The target is a DUF4783 domain-containing protein from a Cyclobacteriaceae bacterium.

Target sequence: MRTNKWIAVVVLAFIYGGAMAQTEIFAPIKDAIKANNAKEAIKHFNQSVDINIEGDVNNYSKAQAEFVLADFFKKHPASDFSIIHAGASENALMFYAICKYTSGGSSYSVLMRVKESAKKYYVHEISFIKE

Starting minibinder: SEEEEEEEKYRELVRVFIKLLKEAKKRYPDSPELKEFVKEVKEYAAKNGINLPIIKEWISKLIDIIEKFEKKEADKRKKKQ

Structure prediction before any mutation:
């Protein structure tokens, strides 16, 4: 009995689909943050989101998060923002990206954590860790 | 070069891991799960050193630990409402 080519295609799509899903989740958020566009960035946020700026963690509404991000971007305008590593939590219930944010001579490590809701991924937490 | 880029990625992930671990220890100082994780990290590092695969694994484990605590804290708030 020959191996069904559709089964092989499905298995390959599953393997590559996982990597492509991580790219799809974080690429638009990365582009918005790189552009310092808080209004565009919060489109990918959960209605309730934790923002950690240098250890100061607060829970915000999506609307509040826009102002918090806009203030951060005004104080620390991006010269670059790139994804260093993306992965899943050990139990695969959440995905995360570790990114590098540079602003003039300063840099931050940025952690974003996303969860699925209604077949879309939303940021539940974003941390800016001073380097 | 590719070797320089991988080493920079390694250093960045180590910085992130240390910062996340410090923040987690501050928020959950009496957590048995976090204490055991710290012990495991220290023992492994002393015996084997640290490399890029293990630091990625540790970040994933630490994030899972943090998420479990955040879920537990969120559930406590819902019960009080």
């Amino acid at each position: 009995m020959r191996t069904n080519k559709w089964i092989a295609v499905v298995v390959l799509a599953f393997i590559y689909g996982g990597a492509m899903a991580q790219t799809e989740i974080f690429a638009p958020i990365k582009d918005a943050i790189k552009a310092n566009n808080a209004k565009e960035a919060i489109k990918h946020f959960n209605q309730s989101v934790d923002i950690n700026i240098e250890g100061d963690v607060n829970n915000y509404s999506k609307a509040q998060a826009e102002f918090v991000l806009a203030d951060f971007f005004k104080k620390h305008p991006a010269s670059d923002f790139s994804i260093i590593h993306a992965g899943a939590s050990e139990n695969a219930l959440m995905f995360y990206a570790i990114c590098k944010y540079t602003s003039g001579g300063s840099s931050y490590s940025v952690l974003m954590r996303v969860k699925e809701s209604a077949k879309k991924y939303y940021v539940h937490e974003i941390s800016f860790i001073k380097e | 070069s590719e070797e320089e880029e991988e080493e920079e990625k390694y250093r960045e992930l180590v910085r992130v891991f240390i910062k996340l671990l410090k923040e987690a220890k501050k928020r959950y100082p009496d957590s048995p799960e976090l204490k055991e994780f710290v012990k495991e990290v220290k023992e492994y590092a002393a015996k084997n050193g640290i490399n890029l695969p293990i630091i990625k694994e540790w970040i994933s484990k630490l994030i899972d630990i943090i998420e479990k605590f955040e879920k537990k804290e969120a559930d406590k708030r819902k019960k009080k409402q």

Every structure and outcome here is computed, and none is measured.

## Trial 1: R15L and E70K

The R15L and E70K edits compromise predicted affinity. On binder helix 3, Lys70 gains salt bridges to target Asp50 and Glu125, but faces a like charge in target Arg113, the old glutamate's partner. On helix 1, Leu15 settles against target Glu131. Losing the arginine pairing may outweigh these gains. The starting design remains the template, the best design so far, on which each trial builds.

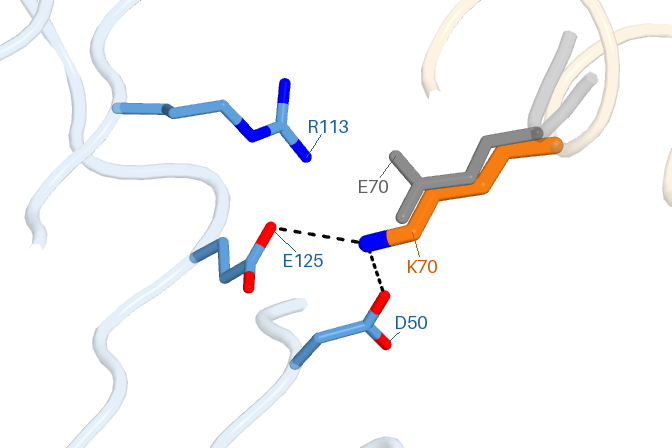
E70K beside target Asp50, Arg113 and Glu125, with the old side chain gray, the new one orange and target residues blue. In every panel, a dashed line is a polar contact in that particular model; the text goes by what most predictions agree on, which may be fewer bonds.

## Trial 2: L20I and I59A

After L20I and I59A, the modelled interface is plausibly more stable. Ile20 on helix 1 keeps target Leu111 and Ile129 and adds Ile98, while Ala59 on helix 3 releases that same Ile98 and stays against target Tyr96. The two helices may share this hydrophobic patch more comfortably now. Both edits enter the template.

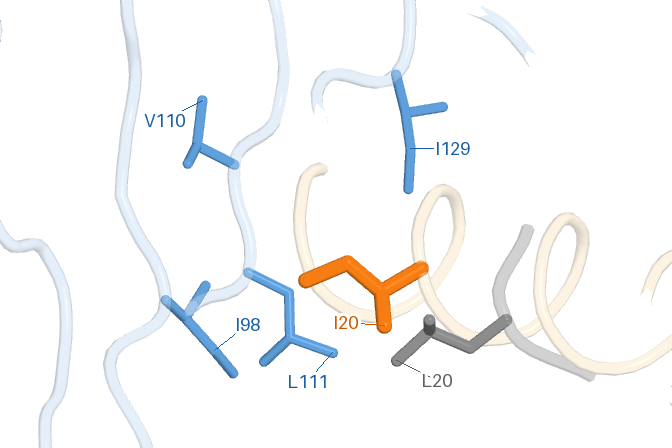
L20I among target Ile98, Val110, Leu111 and Ile129.

## Trial 3: E12L and Y28N

Introduce E12L and Y28N and you get a steep decline in predicted binding. Leu12 on helix 1 still lies against target Ile84 and Lys100 but cannot form the salt bridge to the lysine. In the binder loop, Asn28 loses the tyrosine's faint contacts, and neighboring Arg27 loses its bridge to target Asp50. Either edit could be responsible.

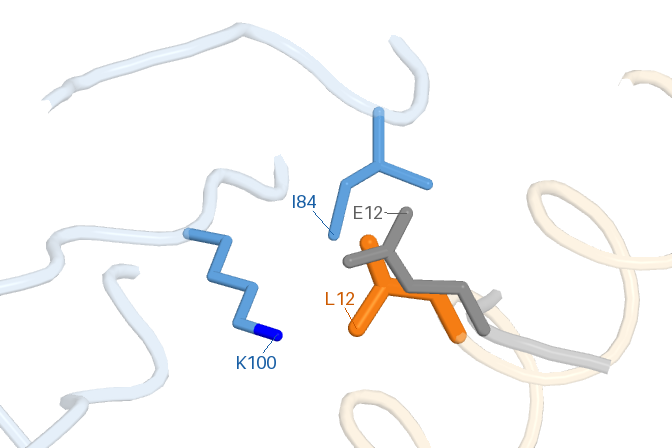
E12L next to target Ile84 and Lys100.

## Trial 4: K68R and E70N

The helix 3 edits K68R and E70N lower the expected affinity. Binder position 68 gives up only a glancing contact with target Asn91, whereas neutral Asn70 forfeits the salt bridge to target Arg113. Taken with trial 1, this suggests the glutamate is useful despite the target's nearby acids.

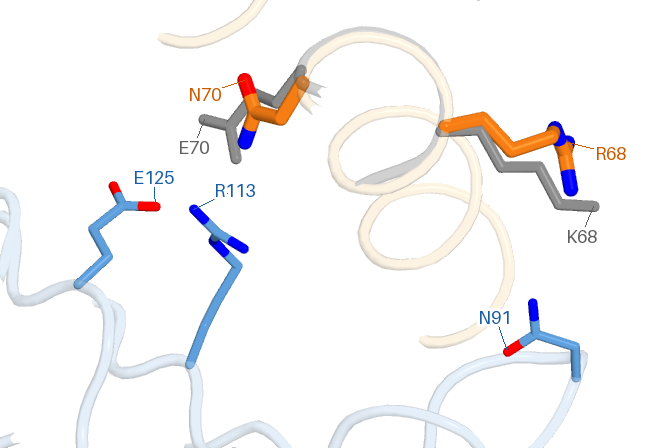
E70N and K68R with target Asn91, Arg113 and Glu125.

## Trial 5: E12N and S60L

With E12N and S60L, the computed interface is plausibly much less stable. Binder Asn12 reduces the salt bridge with target Lys100 to a hydrogen bond. On helix 3, Leu60 touches target Ser89 but loses the serine's hydrogen bonds to the backbone of target Ala88 and Glu90. Leucine may be too bulky beside this loop, though the two effects cannot be separated.

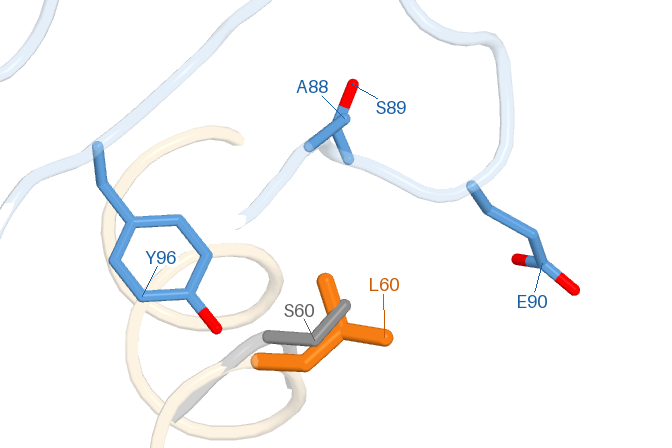
S60L beside target Ala88, Ser89, Glu90 and Tyr96.

## Trial 6: V16L and A59I

Make V16L and A59I together and predicted binding falls sharply. Binder Ile59 reclaims target Ile98, while Leu16 on helix 1 keeps target Ile98 and Ser109 but loses Ile84. Binder Ile20 comes away from target Ile98 and Ile129. Enlarging two side chains at once probably crowds the patch.

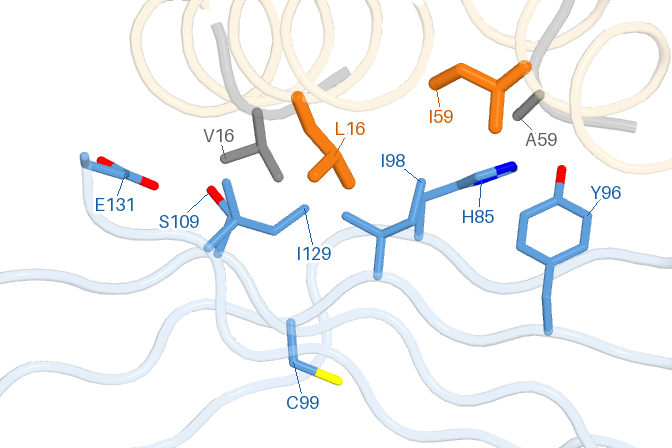
V16L and A59I around target Tyr96, Ile98, Ser109 and Ile129.

## Trial 7: E12K and D64V

The E12K and D64V edits are predicted to spare affinity. Binder Lys12 keeps its packing but loses the bridge to target Lys100. On helix 3, Val64 trades hydrogen bonds with target Asn91 for packing along that loop, and removes a negative charge beside target Glu90. Either the effects cancel or these polar contacts are dispensable. Neither edit is kept.

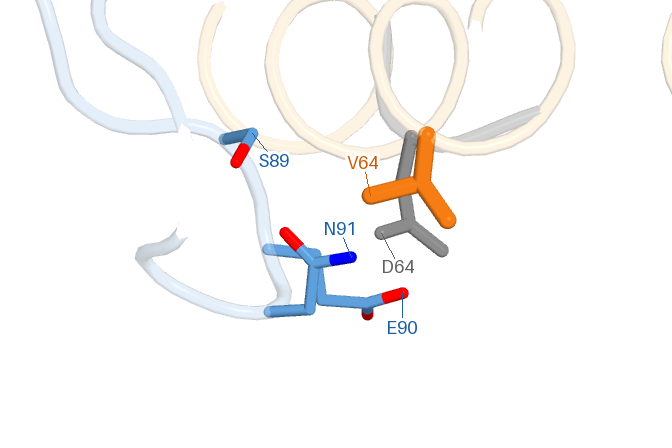
D64V against target Ser89, Glu90 and Asn91.

## Trial 8: R27V and E70R

The modelled interface after R27V and E70R looks far less stable. Val27 on helix 1 still touches target Val57 but gives up salt bridges to target Asp50 and Glu125. Binder Arg70 picks up Asp50, yet puts a positive charge beside target Arg113. This mixed charge cluster seems to prefer the template's arrangement.

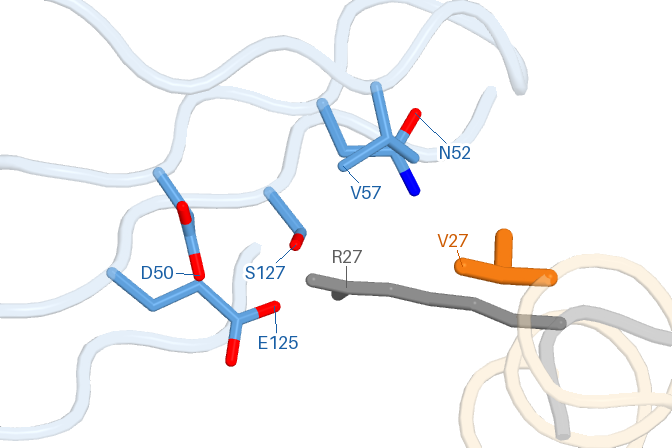
R27V near target Asp50, Val57 and Glu125.

## Trial 9: S60A and K61F

Introduce S60A and K61F and you get no real shift in predicted binding. Binder Ala60 loses the hydroxyl's hydrogen bonds, but its backbone still bonds to target Glu90 and Tyr96, and it nestles against target Ser89. Next along helix 3, Phe61 rests on Glu90. Small size may matter more than the hydroxyl at position 60. The template is unchanged.

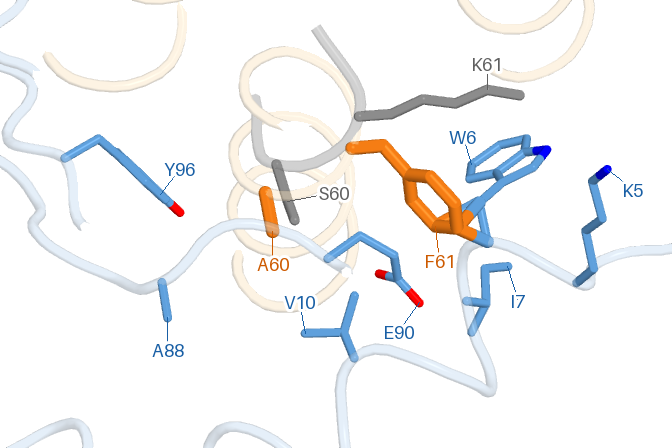
S60A and K61F with target residues including Ala88, Glu90 and Tyr96.

## Trial 10: E23W and I63L

The E23W and I63L edits severely compromise computed affinity. Trp23 on helix 1 replaces a hydrogen bond to target Asn52 with simple packing, and nearby binder Arg27 loses its bridge to target Asp50. On helix 3, Leu63 keeps most of the isoleucine's partners but loses target Ser89. The bulky indole may disturb a polar region, although altered branching at 63 could also contribute.

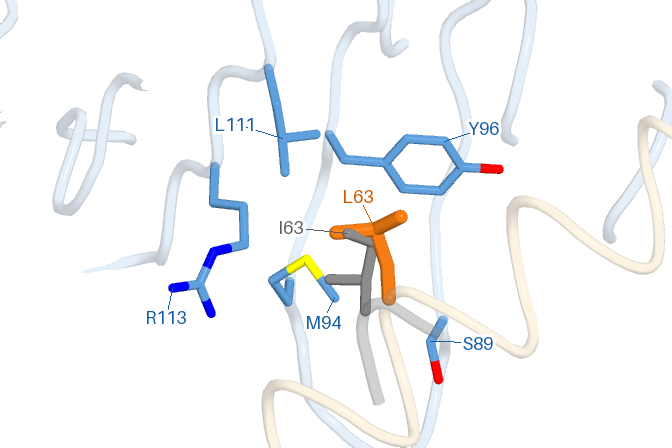
I63L among target Ser89, Met94, Tyr96, Leu111 and Arg113.

## Trial 11: I20F and I66Y

After I20F and I66Y, the predicted interface is plausibly much weaker. Binder Phe20 spreads onto target Ser109, Val110 and Ser127 but leaves Ile98, and Tyr66 on helix 3 reaches target Leu111 and Arg113. Meanwhile binder Leu13 and Val16 lose target Ile84. The rings appear to win their contacts at the expense of helix 1's existing fit.

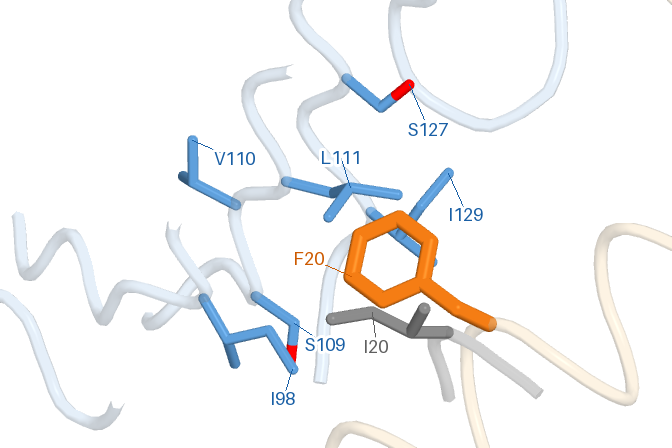
I20F with target Ile98, Ser109, Leu111, Ser127 and Ile129.

## Trial 12: E23T and E70N

Put in E23T and E70N and expected binding drops a long way. Binder Thr23 retains target Ile129 but loses the hydrogen bond to Asn52, perhaps because it is too short. Binder Asn70 again gives up the bridge to target Arg113. The drop exceeds that in trial 4, which hints that the Asn52 bond matters.

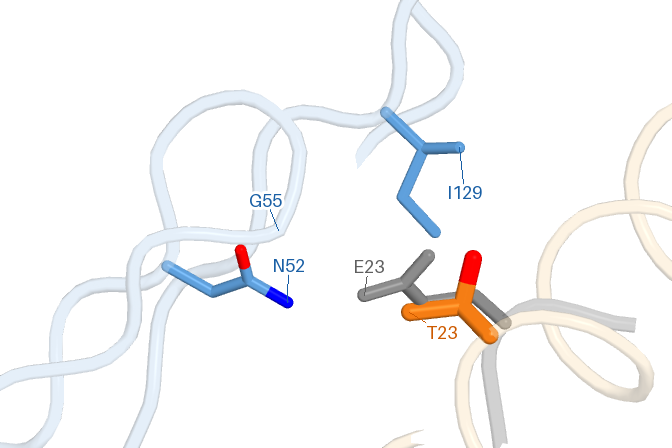
E23T near target Asn52, Gly55 and Ile129.

## Trial 13: A59S and E67Y

The A59S and E67Y edits greatly reduce predicted affinity. Tyr67 on helix 3 abandons target Met94 and the salt bridge to Lys115 for the strands carrying target Leu111 and Ser127. Polar binder Ser59 only grazes target Tyr96. The binder shifts, and its Leu13 and Ile20 lose target Ile98, a loss the tyrosine's new contacts apparently cannot repay.

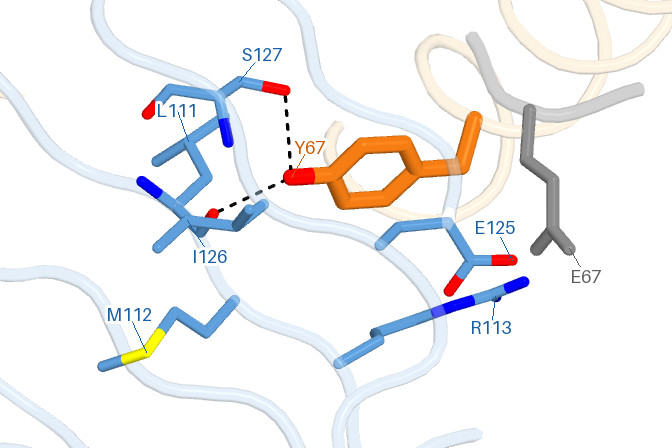
E67Y near target Leu111, Arg113, Glu125 and Ser127, with the old binder laid onto the new pose.

## Trial 14: E23I and I63R

With E23I and I63R, the interface is predicted to be far less stable. The binder cannot be placed reliably, so there are no new contacts to interpret. Presumably Ile23 forfeits the hydrogen bond to target Asn52, while Arg63 forces a charge among target Met94, Tyr96 and Leu111, close to Arg113.

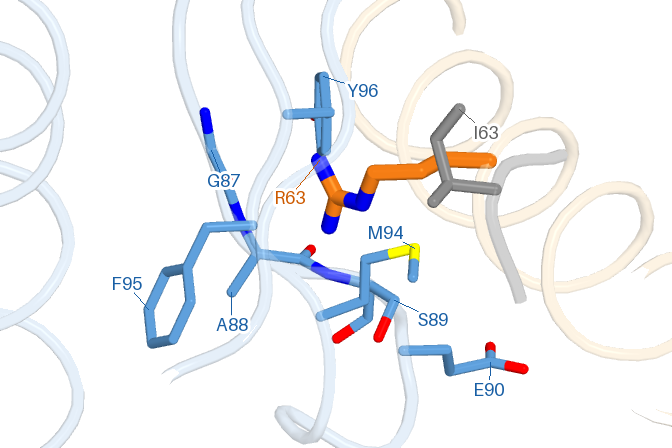
I63R laid onto the earlier design's pose, near target Ser89, Glu90, Met94 and Tyr96.

## Trial 15: V16L and K61R

Introduce V16L and K61R and you get an improvement in predicted binding. Binder Leu16 holds target Ile84, Ile98 and Ser109 and extends to Lys100. Binder Arg61, like the lysine, only brushes target Glu90. The contacts point toward the leucine without isolating it, and the contrast with trial 6 suggests it needs the room left by binder Ala59. Both edits join the template.

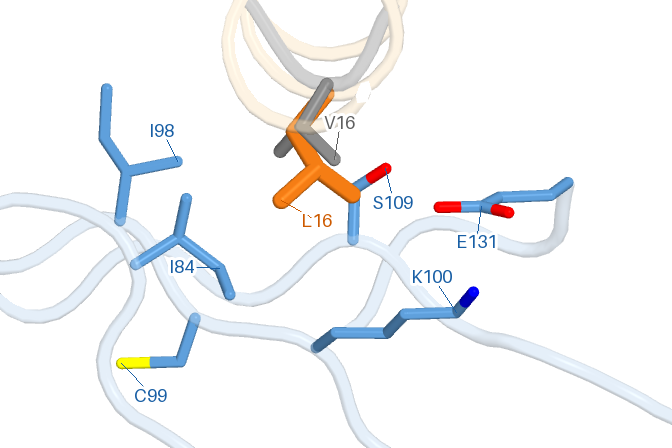
V16L among target Ile84, Ile98, Lys100 and Ser109.

## Trial 16: L13E and E67F

The L13E and E67F edits cut modelled affinity drastically. Glu13 on helix 1 keeps target His85 but loses Ile84 and Ile98, which are poor partners for a carboxylate. Binder Phe67 leaves target Met94 and Lys115 for the region around Leu111 and Ser127, and the pose moves. Both aromatics tried at 67 accompany a shift, so a ring there may pull the binder out of register.

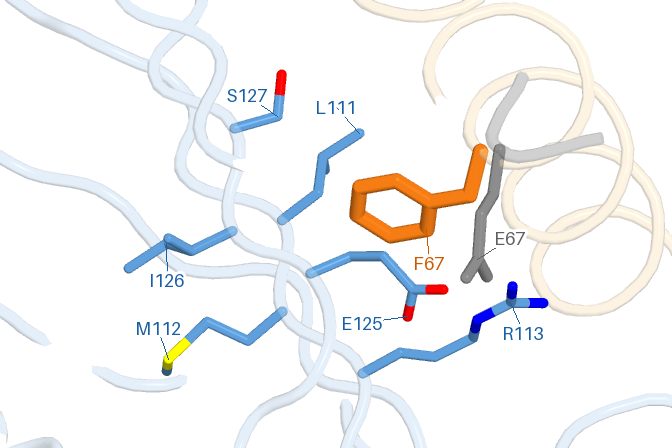
E67F near target Leu111, Met112, Arg113 and Ser127, with the old binder laid onto the new pose.

## Trial 17: E23N and G49K

After E23N and G49K, the computed interface is plausibly as stable as before. Binder Asn23 preserves the hydrogen bond to target Asn52 and the contact with Ile129, suggesting this position needs hydrogen bonding more than charge. Position 49, in a binder loop, makes no lasting target contact either way. Neither edit is carried forward.

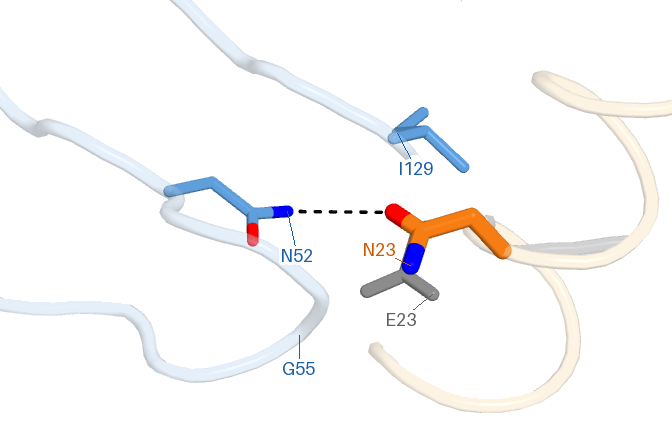
E23N beside target Asn52, Gly55 and Ile129.

## What the target wants

The best design comes from trial 15. It carries V16L, L20I, I59A and K61R, and is predicted to bind far better than the start, with a confidently modelled interface.

Final sequence: SEEEEEEEKYRELVRLFIKILKEAKKRYPDSPELKEFVKEVKEYAAKNGINLPIIKEWASRLIDIIEKFEKKEADKRKKKQ

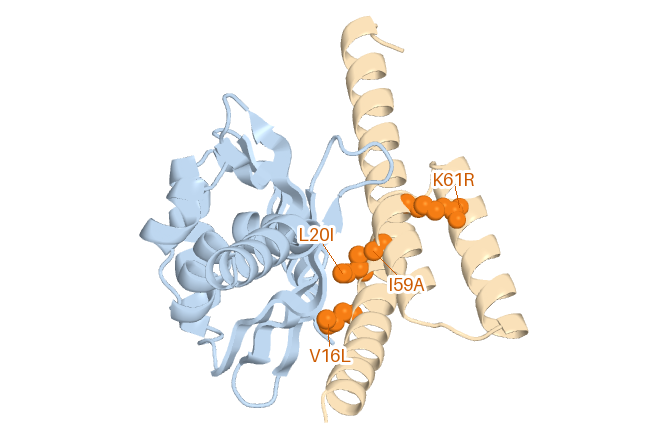
The final complex, with the target pale blue, the binder pale orange and side chains that differ from the start as orange spheres.

The predictions favor closely fitted aliphatic side chains from helices 1 and 3 over the target's strands. Binder Leu13, Leu16 and Ile20 cover target Ile84, Ile98, Leu111 and Ile129, while binder Ala59 and Ile63 meet target Tyr96. Sizes seem coupled, with leucine at 16 faring well alongside alanine at 59. Binder position 60 does best small, as serine or alanine.

Around that core, the predictions favor glutamate or asparagine at binder position 23 to bond with target Asn52. They also favor matched charges: binder Arg27 with target Asp50 and Glu125, binder Glu67 with target Lys115, and binder Glu70 with target Arg113. The need for binder Glu12 to pair with target Lys100 is less certain.

Because the edits came in pairs, the things to avoid are inferences: aromatic rings at binder positions 20, 23 and 67, charges at 13 and 63, bulk at 60, and any new contact that costs helix 1 its hold on target Ile84 and Ile98.